Reading the interface of a minibinder against a TetR family regulator

The target, a TetR family transcriptional regulator from Micrococcales (possibly one domain of it): MGVARVISEAGVAKATLYAHFSSKEDLVRAYLERQAERSEREIDSLERRGVHGGLLIRAVFDLAAAAAAQDWYAGCCFIAAAAEHLDDSGGISRVLADQRQSLLQRFDRCLDDSDPRSRDRIARQLMALLDGAKIASLEEGASAFDAVIPLVDLLATGTALAAPAEELRL

The starting binder, a 69-residue minibinder with three helices: SNLSDIATILRVTAQMLLDEVKDNIGSEELIEELKNILKMVKKADDEESFEKIAKKLIKVIEKIEEAEQ

Backbone model:
């Protein structure tokens, strides 16, 4: 894939970057689509190399930590786009929803719990930990992930930690 | 703001180009130039700074195109 194609898909012309901007929303949407595809290919590649179940869940967190370790890292593009609330046409919102749903489904498939409600709950807990660690890493760097890893590992074993709320009521 | 929009455009473009160079060219020089551009965008807060960054990015684009012919 060549540079001219990247610039064209992003709506940016070589010679007059400021003069030929496409809609900011179109640029952001195209970028998010590419990043979602790259993320899925990375996870698929791990799976093809034999990383499955809880180990694949952990690998997702390791990939995010590796990204956060780069000194040019400016945060997760999906989280940043969601915070900006810019998409009146729904294009950005759909990419964000699809990416989130894809990752939730991946977590669900990796969990070794026969109860679909438990898998959904745990997958959402894992997603919250991932989101929180990514946000914290903006200030703390990649070491923000160290704090969540023990819980990620525990949840990834498929053990149902969160009983229904009624079991915790007094 | 207009400055926030400019920053987003520059950052996203530089990130897409960095991925392209890493995947298809492998030039360590171009990789480092794009990483430096991303650091500059992260720190910049005025129009003059963003204009300088845009000029650097355009020159990197020209180098990438030469490397790909």
């Amino acid at each position: 894939m060549g540079v001219a194609r990247v610039i064209s898909e992003a709506g940016v012309a070589k010679a007059t970057l400021y003069a030929h901007f496409s809609s900011k929303e179109d640029l952001v949407r195209a970028y998010l689509e590419r990043q979602a595809e790259r993320s899925e290919r990375e996870i698929d590649s791990l799976e093809r190399r034999g990383v499955h179940g809880g180990l694949l869940i952990r690998a997702v967190f390791d990939l995010a930590a590796a990204a956060a370790a780069q000194d040019w890292y400016a945060g997760c593009c999906f989280i940043a786009a969601a915070a900006e609330h810019l998409d009146d046409s729904g294009g950005i919102s759909r990419v964000l929803a699809d990416q989130r749903q894809s990752l939730l489904q991946r977590f669900d498939r990796c969990l070794d719990d026969s109860d679909p409600r438990s898998r959904d709950r745990i997958a959402r807990q894992l997603m919250a930990l991932l989101d929180g660690a990514k946000i914290a890493s903006l200030e703390e760097g990649a070491s923000a992930f160290d704090a969540v890893i023990p819980l990620v590992d525990l949840l990834a074993t498929g053990t149902a930690l969160a009983a229904p709320a009624e079991e915790l009521r007094l | 703001s207009n400055l926030s929009d400019i920053a987003t455009i520059l950052r996203v473009t530089a990130q897409m180009l960095l991925d392209e160079v890493k995947d298809n060219i492998g030039s360590e020089e171009l990789i480092e130039e794009l990483k430096n551009i991303l650091k500059m965008v992260k720190k910049a807060d005025d129009e003059e700074s963003f204009e300088k960054i845009a000029k650097k990015l355009i020159k990197v684009i020209e180098k990438i195109e030469e490397a790909e012919q």

The site includes the target's hydrophobic L27, V28 and Y31, the positively charged K14, K24 and R38, and a loop running from D71 to A74. The binder lays helix 1 across the target's helices, meets the loop with helix 2, and reaches K14 with helix 3.

All structures here are computed, and every outcome rests on a prediction about the interface, with no affinity measured. Each variant is compared with the template, the best design so far, and its mutations carry forward only if it becomes the new template. Mutations are always in the binder.

K59→S is worth a look, because it is predicted to leave binding about the same. Neither lysine nor serine makes steady contact with the target from this helix 3 position. The pose shifts, but there is no apparent interaction to lose.

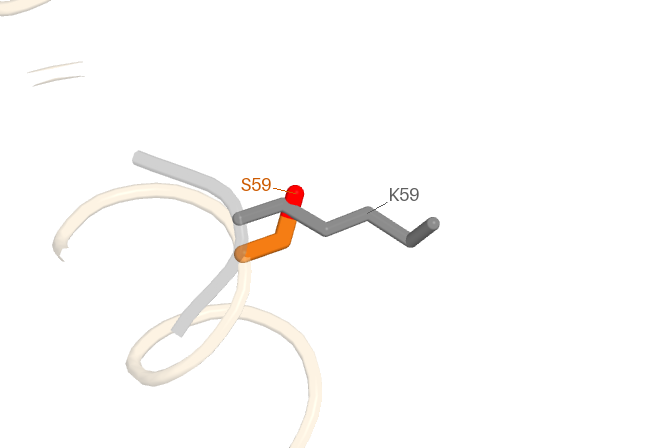
K59→S, with the old side chain gray and the new one orange; target residues, blue in these close-ups, are too distant to appear here. In every panel, a dashed line is a polar contact in that particular model; the text follows the consensus of the predictions, so the two can differ.

What E62→D does, basically, is reduce predicted binding. The glutamate in helix 3 rests against the target's K14, whereas the variant has no reliable pose. Aspartate keeps the charge but is one carbon shorter and less favorable in a helix, so reach or helix stability may be responsible.

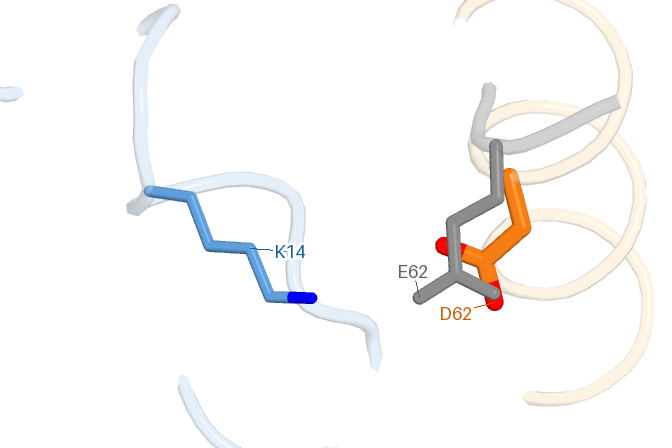
E62→D beside the target's K14.

The sequence containing I58→E is predicted to bind more tightly. The isoleucine in helix 3 only grazes the target's K14 and A15, and the glutamate has no steady contact in the shifted pose. A negative charge near a lysine could help, but the contacts do not explain the gain. This variant becomes the template.

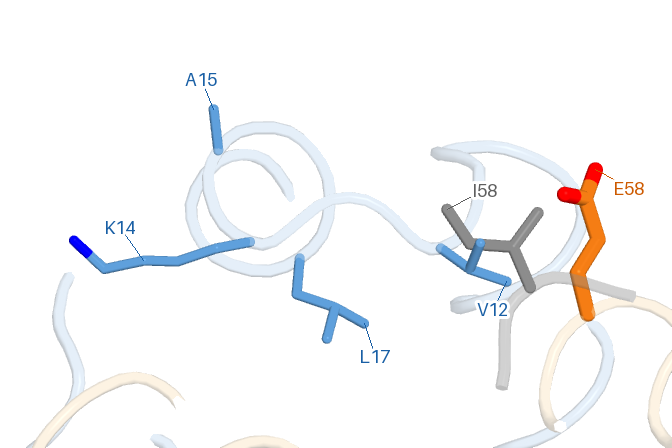
I58→E with the target's V12, K14, A15 and L17.

For the variant combining I6→K, V12→A, L38→V and A54→P, the predicted verdict is strongly destabilizing for binding. No dependable pose emerges. In the template, the binder's V12 sits against the target's L27 and Y31, and its L38 against the target's W72. Both side chains shrink while a proline enters helix 3, so there are several plausible causes.

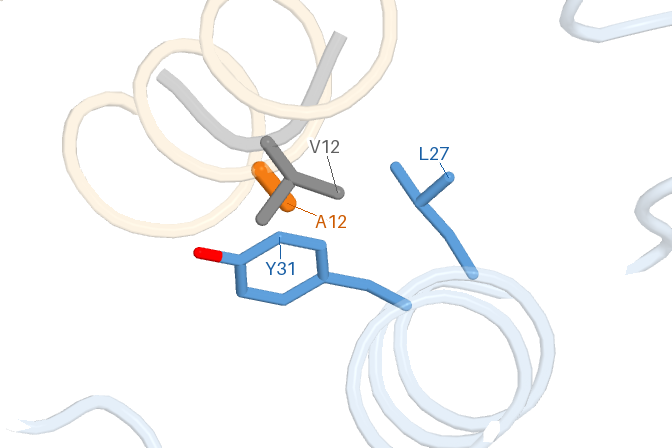
V12→A with the target's L27 and Y31.

D19→Q deserves attention because it is predicted to impair binding. The aspartate in helix 1 forms a salt bridge with the target's R38. Glutamine still lies against that arginine but has no charge to pair with it. New contacts elsewhere, including binder R11 with target A74, apparently do not compensate in this template.

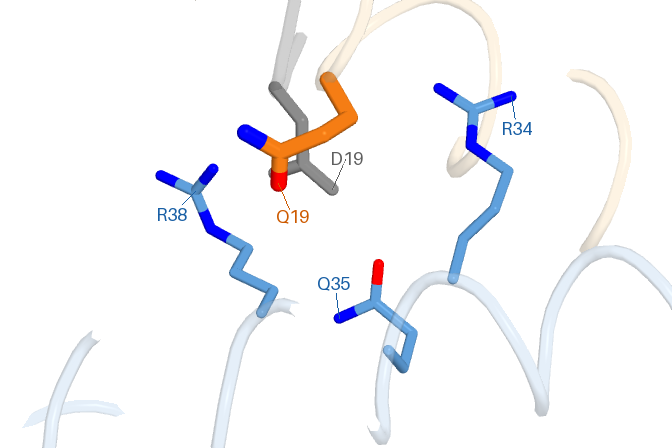
D19→Q with the target's R34, Q35 and R38.

What K39→N does is leave predicted binding much as it was. The lysine in helix 2 touches the target's W72 and forms a salt bridge with its D71, while asparagine keeps only the W72 contact. Binder I9 also gains contact with target K24. Salt bridges evidently differ in value, and this one seems dispensable here.

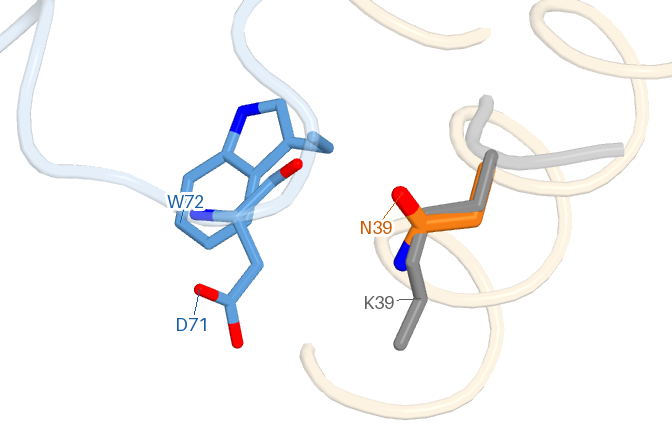
K39→N with the target's D71 and W72.

The sequence containing I9→Y is expected to bind about as tightly as the template. Isoleucine in helix 1 meets the target's L27, and the larger tyrosine also reaches its A10, V12, L17 and F21. The pose shifts, and binder E20 gains a salt bridge with target R34. There is room for a ring, but extra contacts need not improve a design.

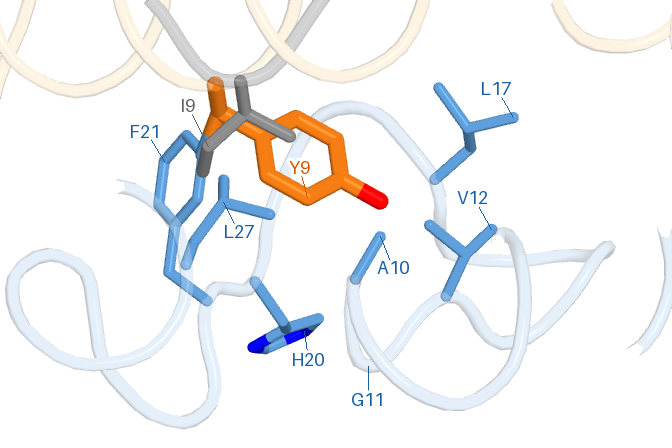
I9→Y among the target's A10, V12, L17, F21 and L27.

For V12→Y, the predicted verdict is destabilizing for binding. Valine in helix 1 lies against the target's L27 and Y31, while tyrosine meets V28 and Y31 and loses L27. A long, flat ring with a polar tip probably fits this hydrophobic patch less well than a compact, branched side chain.

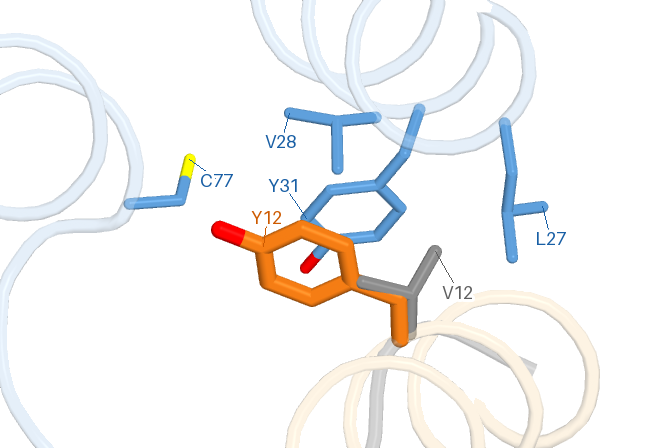
V12→Y with the target's L27, V28, Y31 and C77.

I61→V is worth examining because it hardly moves predicted binding. Removing one carbon from this helix 3 residue trades contact with the target's V12 for contact with its I7 and S8. Either branched side chain seems adequate here.

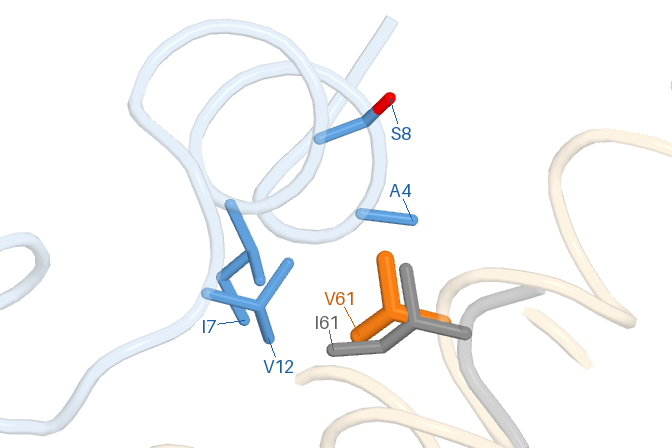
I61→V with the target's A4, I7, S8 and V12.

What I6→L, T13→S, L17→I and L38→W do together is reduce predicted binding. The pose shifts, and the binder's new I17 reaches the target's I7. Its new W38 meets target A74, whereas the leucine met W72. Binder K39 loses its hold on the loop, and K35 takes over the salt bridge to D71. The bulky tryptophan may disturb this region, though it is not tested alone.

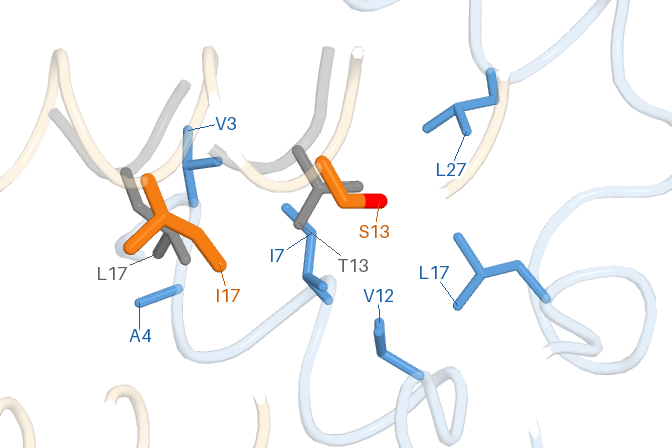
T13→S and L17→I with the target's V3, I7, V12, L17 and L27.

The sequence containing I6→P, I9→R, L38→K and I61→M is predicted to bind far more loosely. It has no trustworthy pose to inspect. Charges replace the hydrophobic side chains that met the target's L27 and W72, and proline may disrupt helix 1. Any of these could contribute.

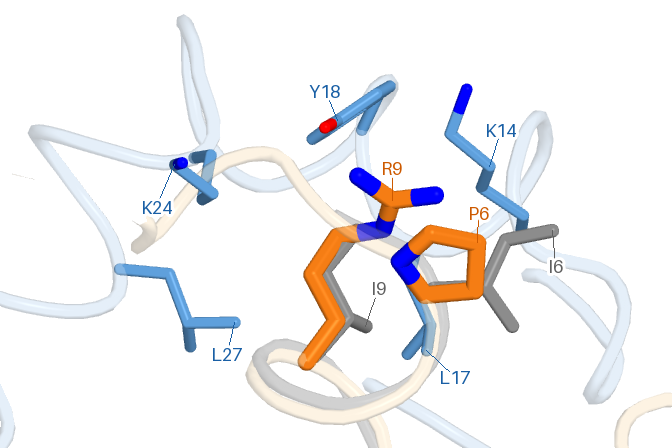
I9→R and I6→P, laid onto the template's pose, near the target's K14, L17, Y18, K24 and L27.

For V12→I, the predicted verdict is stabilizing for binding. Isoleucine keeps the valine's contacts with the target's L27 and Y31 and adds V28. The pose shifts, and binder N2 meets target M1. One extra carbon seems to fill out the patch without giving up L27, as tyrosine did. This variant becomes the template.

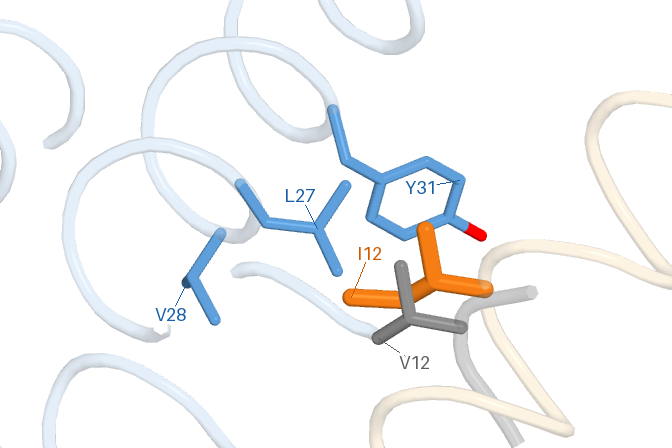
V12→I with the target's L27, V28 and Y31.

The combination of N2→M, D19→N, K39→V and E51→V merits a look because it is predicted to impair binding. The binder's N19 forms hydrogen bonds with the target's Q35 and R38, and its V39 still touches the target's D71 and W72, but both positions lose their salt bridges. The earlier single mutations cast more suspicion on position 19, without settling the matter.

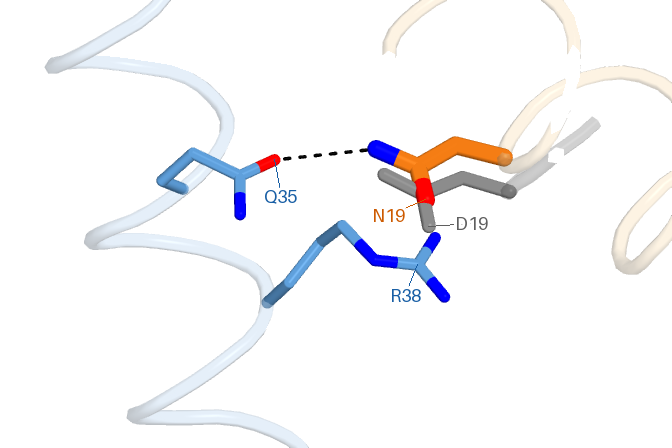
D19→N with the target's Q35 and R38.

What I12→W, M16→F, D19→R and D23→S do together is sharply reduce predicted binding. The pose is too uncertain to read. Large rings replace the side chains that met the target's Y31, both acidic partners of its R38 disappear, and an arginine arrives in place of one. Crowding and charge repulsion are both plausible.

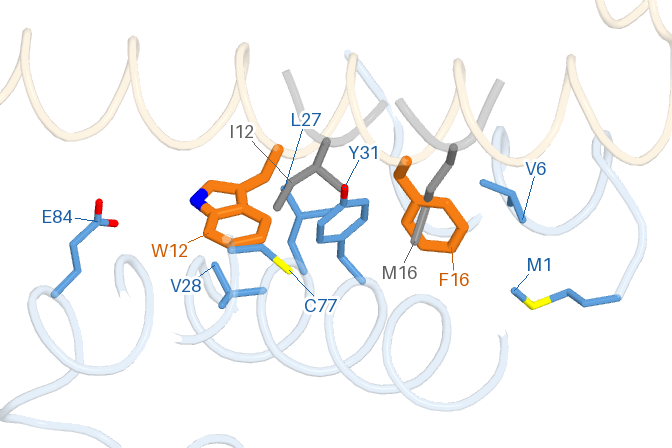
I12→W and M16→F near the target's V6, L27, V28 and Y31.

The sequence containing L30→E is predicted to bind more loosely. Neither side chain has steady contact with the target from this helix 2 position, yet the pose shifts and the contacts along helix 1 rearrange. The leucine may support the binder's own fold, though the contacts cannot establish that.

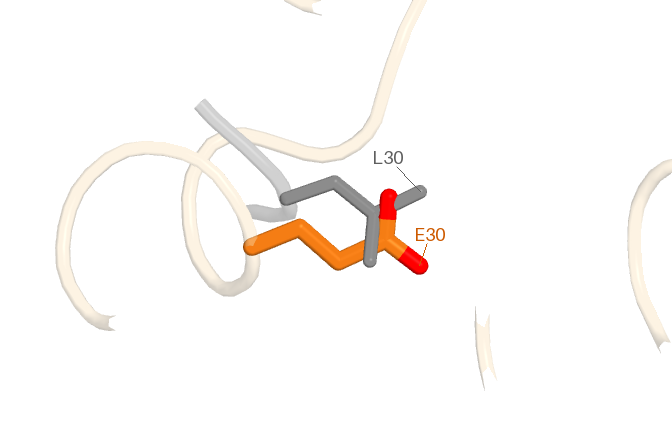
L30→E, with no target residue near enough to be drawn.

For D5→S, Q15→M, M16→Q and L18→Y together, the predicted verdict is strongly destabilizing for binding. Serine offers the target's K24 a hydrogen bond in place of a salt bridge. The binder's Q16 keeps target Y31 but loses R34, while its M15 and Y18 retain the old contacts with Y31 and W72, respectively. The pose shifts. The lost charge and the more polar position 16 are both suspects.

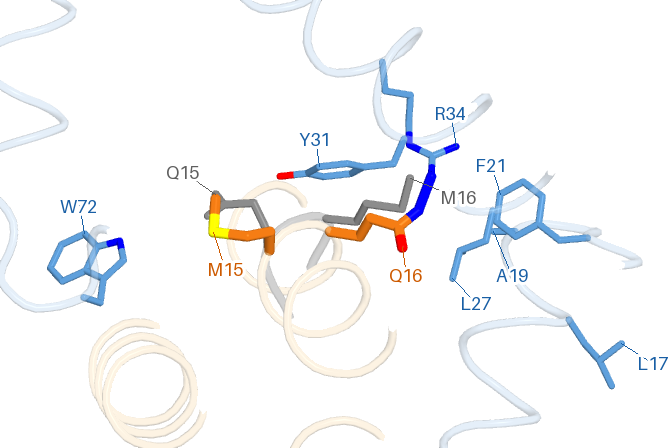
M16→Q and Q15→M near the target's L17, L27, Y31, R34 and W72.

Q15→M alone is worth a look, because it leaves predicted binding about the same. Methionine lies against the target's Y31 as glutamine does, although the pose shifts. This suggests that the preceding loss depends on the other mutations.

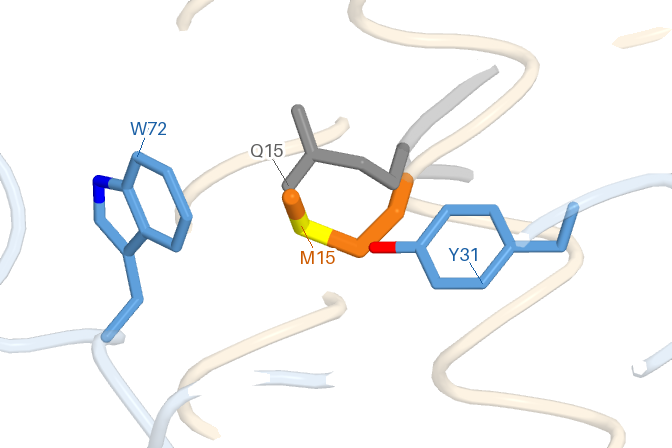
Q15→M with the target's Y31 and W72.

What D19→Q does, now in the template carrying I12, is again reduce predicted binding. Glutamine touches the target's R38 without a salt bridge, and a new hydrogen bond from binder Q15 to target Y31 apparently does not make up for it.

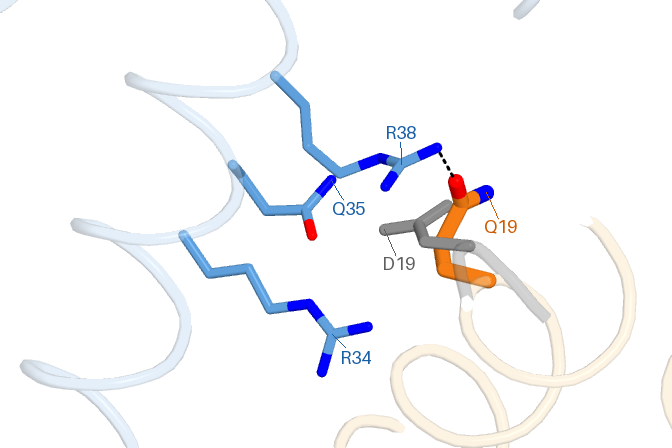
D19→Q near the target's R34, Q35 and R38.

The sequence containing T13→I, Q15→M, D19→Q and I64→V is predicted to bind more tightly. The threonine had no steady contact, but the binder's I13 meets the target's V12 and Y18. Binder M15 spans target Y31 and W72, and binder Q19 forms a hydrogen bond with target Q35 while resting on R38. Position 64 has no steady contact before or after. Added hydrophobic packing may outweigh the lost salt bridge, but no single mutation can take the credit. This variant becomes the template.

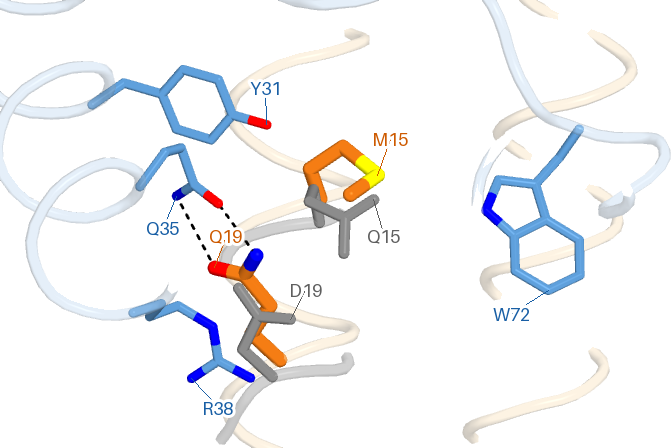
D19→Q and Q15→M with the target's Y31, Q35, R38 and W72.

That template is the best design overall. It carries V12→I, T13→I, Q15→M, D19→Q, I58→E and I64→V, has a confidently modelled interface, and is predicted to bind far better than the starting design.

Its sequence is: SNLSDIATILRIIAMMLLQEVKDNIGSEELIEELKNILKMVKKADDEESFEKIAKKLEKVIEKVEEAEQ

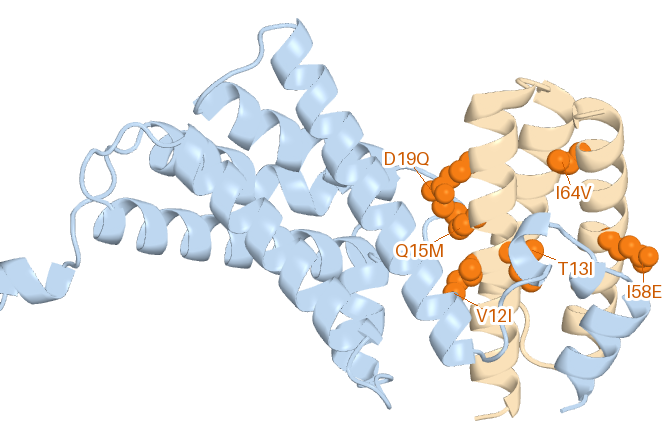
The whole final complex, with the target pale blue, the binder pale orange and the side chains that differ from the start as orange spheres.

For this target, the predictions favor a hydrophobic face on binder helix 1. Position 12 does best with isoleucine, a medium-sized branched side chain covering the target's L27, V28 and Y31. The best design surrounds it with I9, I13, M15 and M16, although position 9 also accepts tyrosine and position 15 glutamine. The binder's L18 and L38 provide hydrophobic partners for the target's W72.

Around that face, the best design keeps acidic residues at binder positions 5 and 23, paired with the target's K24 and R38. Aspartate is favored at position 19 when that position alone changes, yet glutamine works in the best combination. Glutamate is favored over isoleucine at 58 and over aspartate at 62, while positions 39, 59 and 61 tolerate the single mutations tried.

The predictions argue against tyrosine at binder position 12 and glutamate at position 30. They also suggest caution with prolines in the helices, a positive charge facing the target's R38, and replacement of the binder's M16 or L38, though that evidence comes only from variants with several mutations.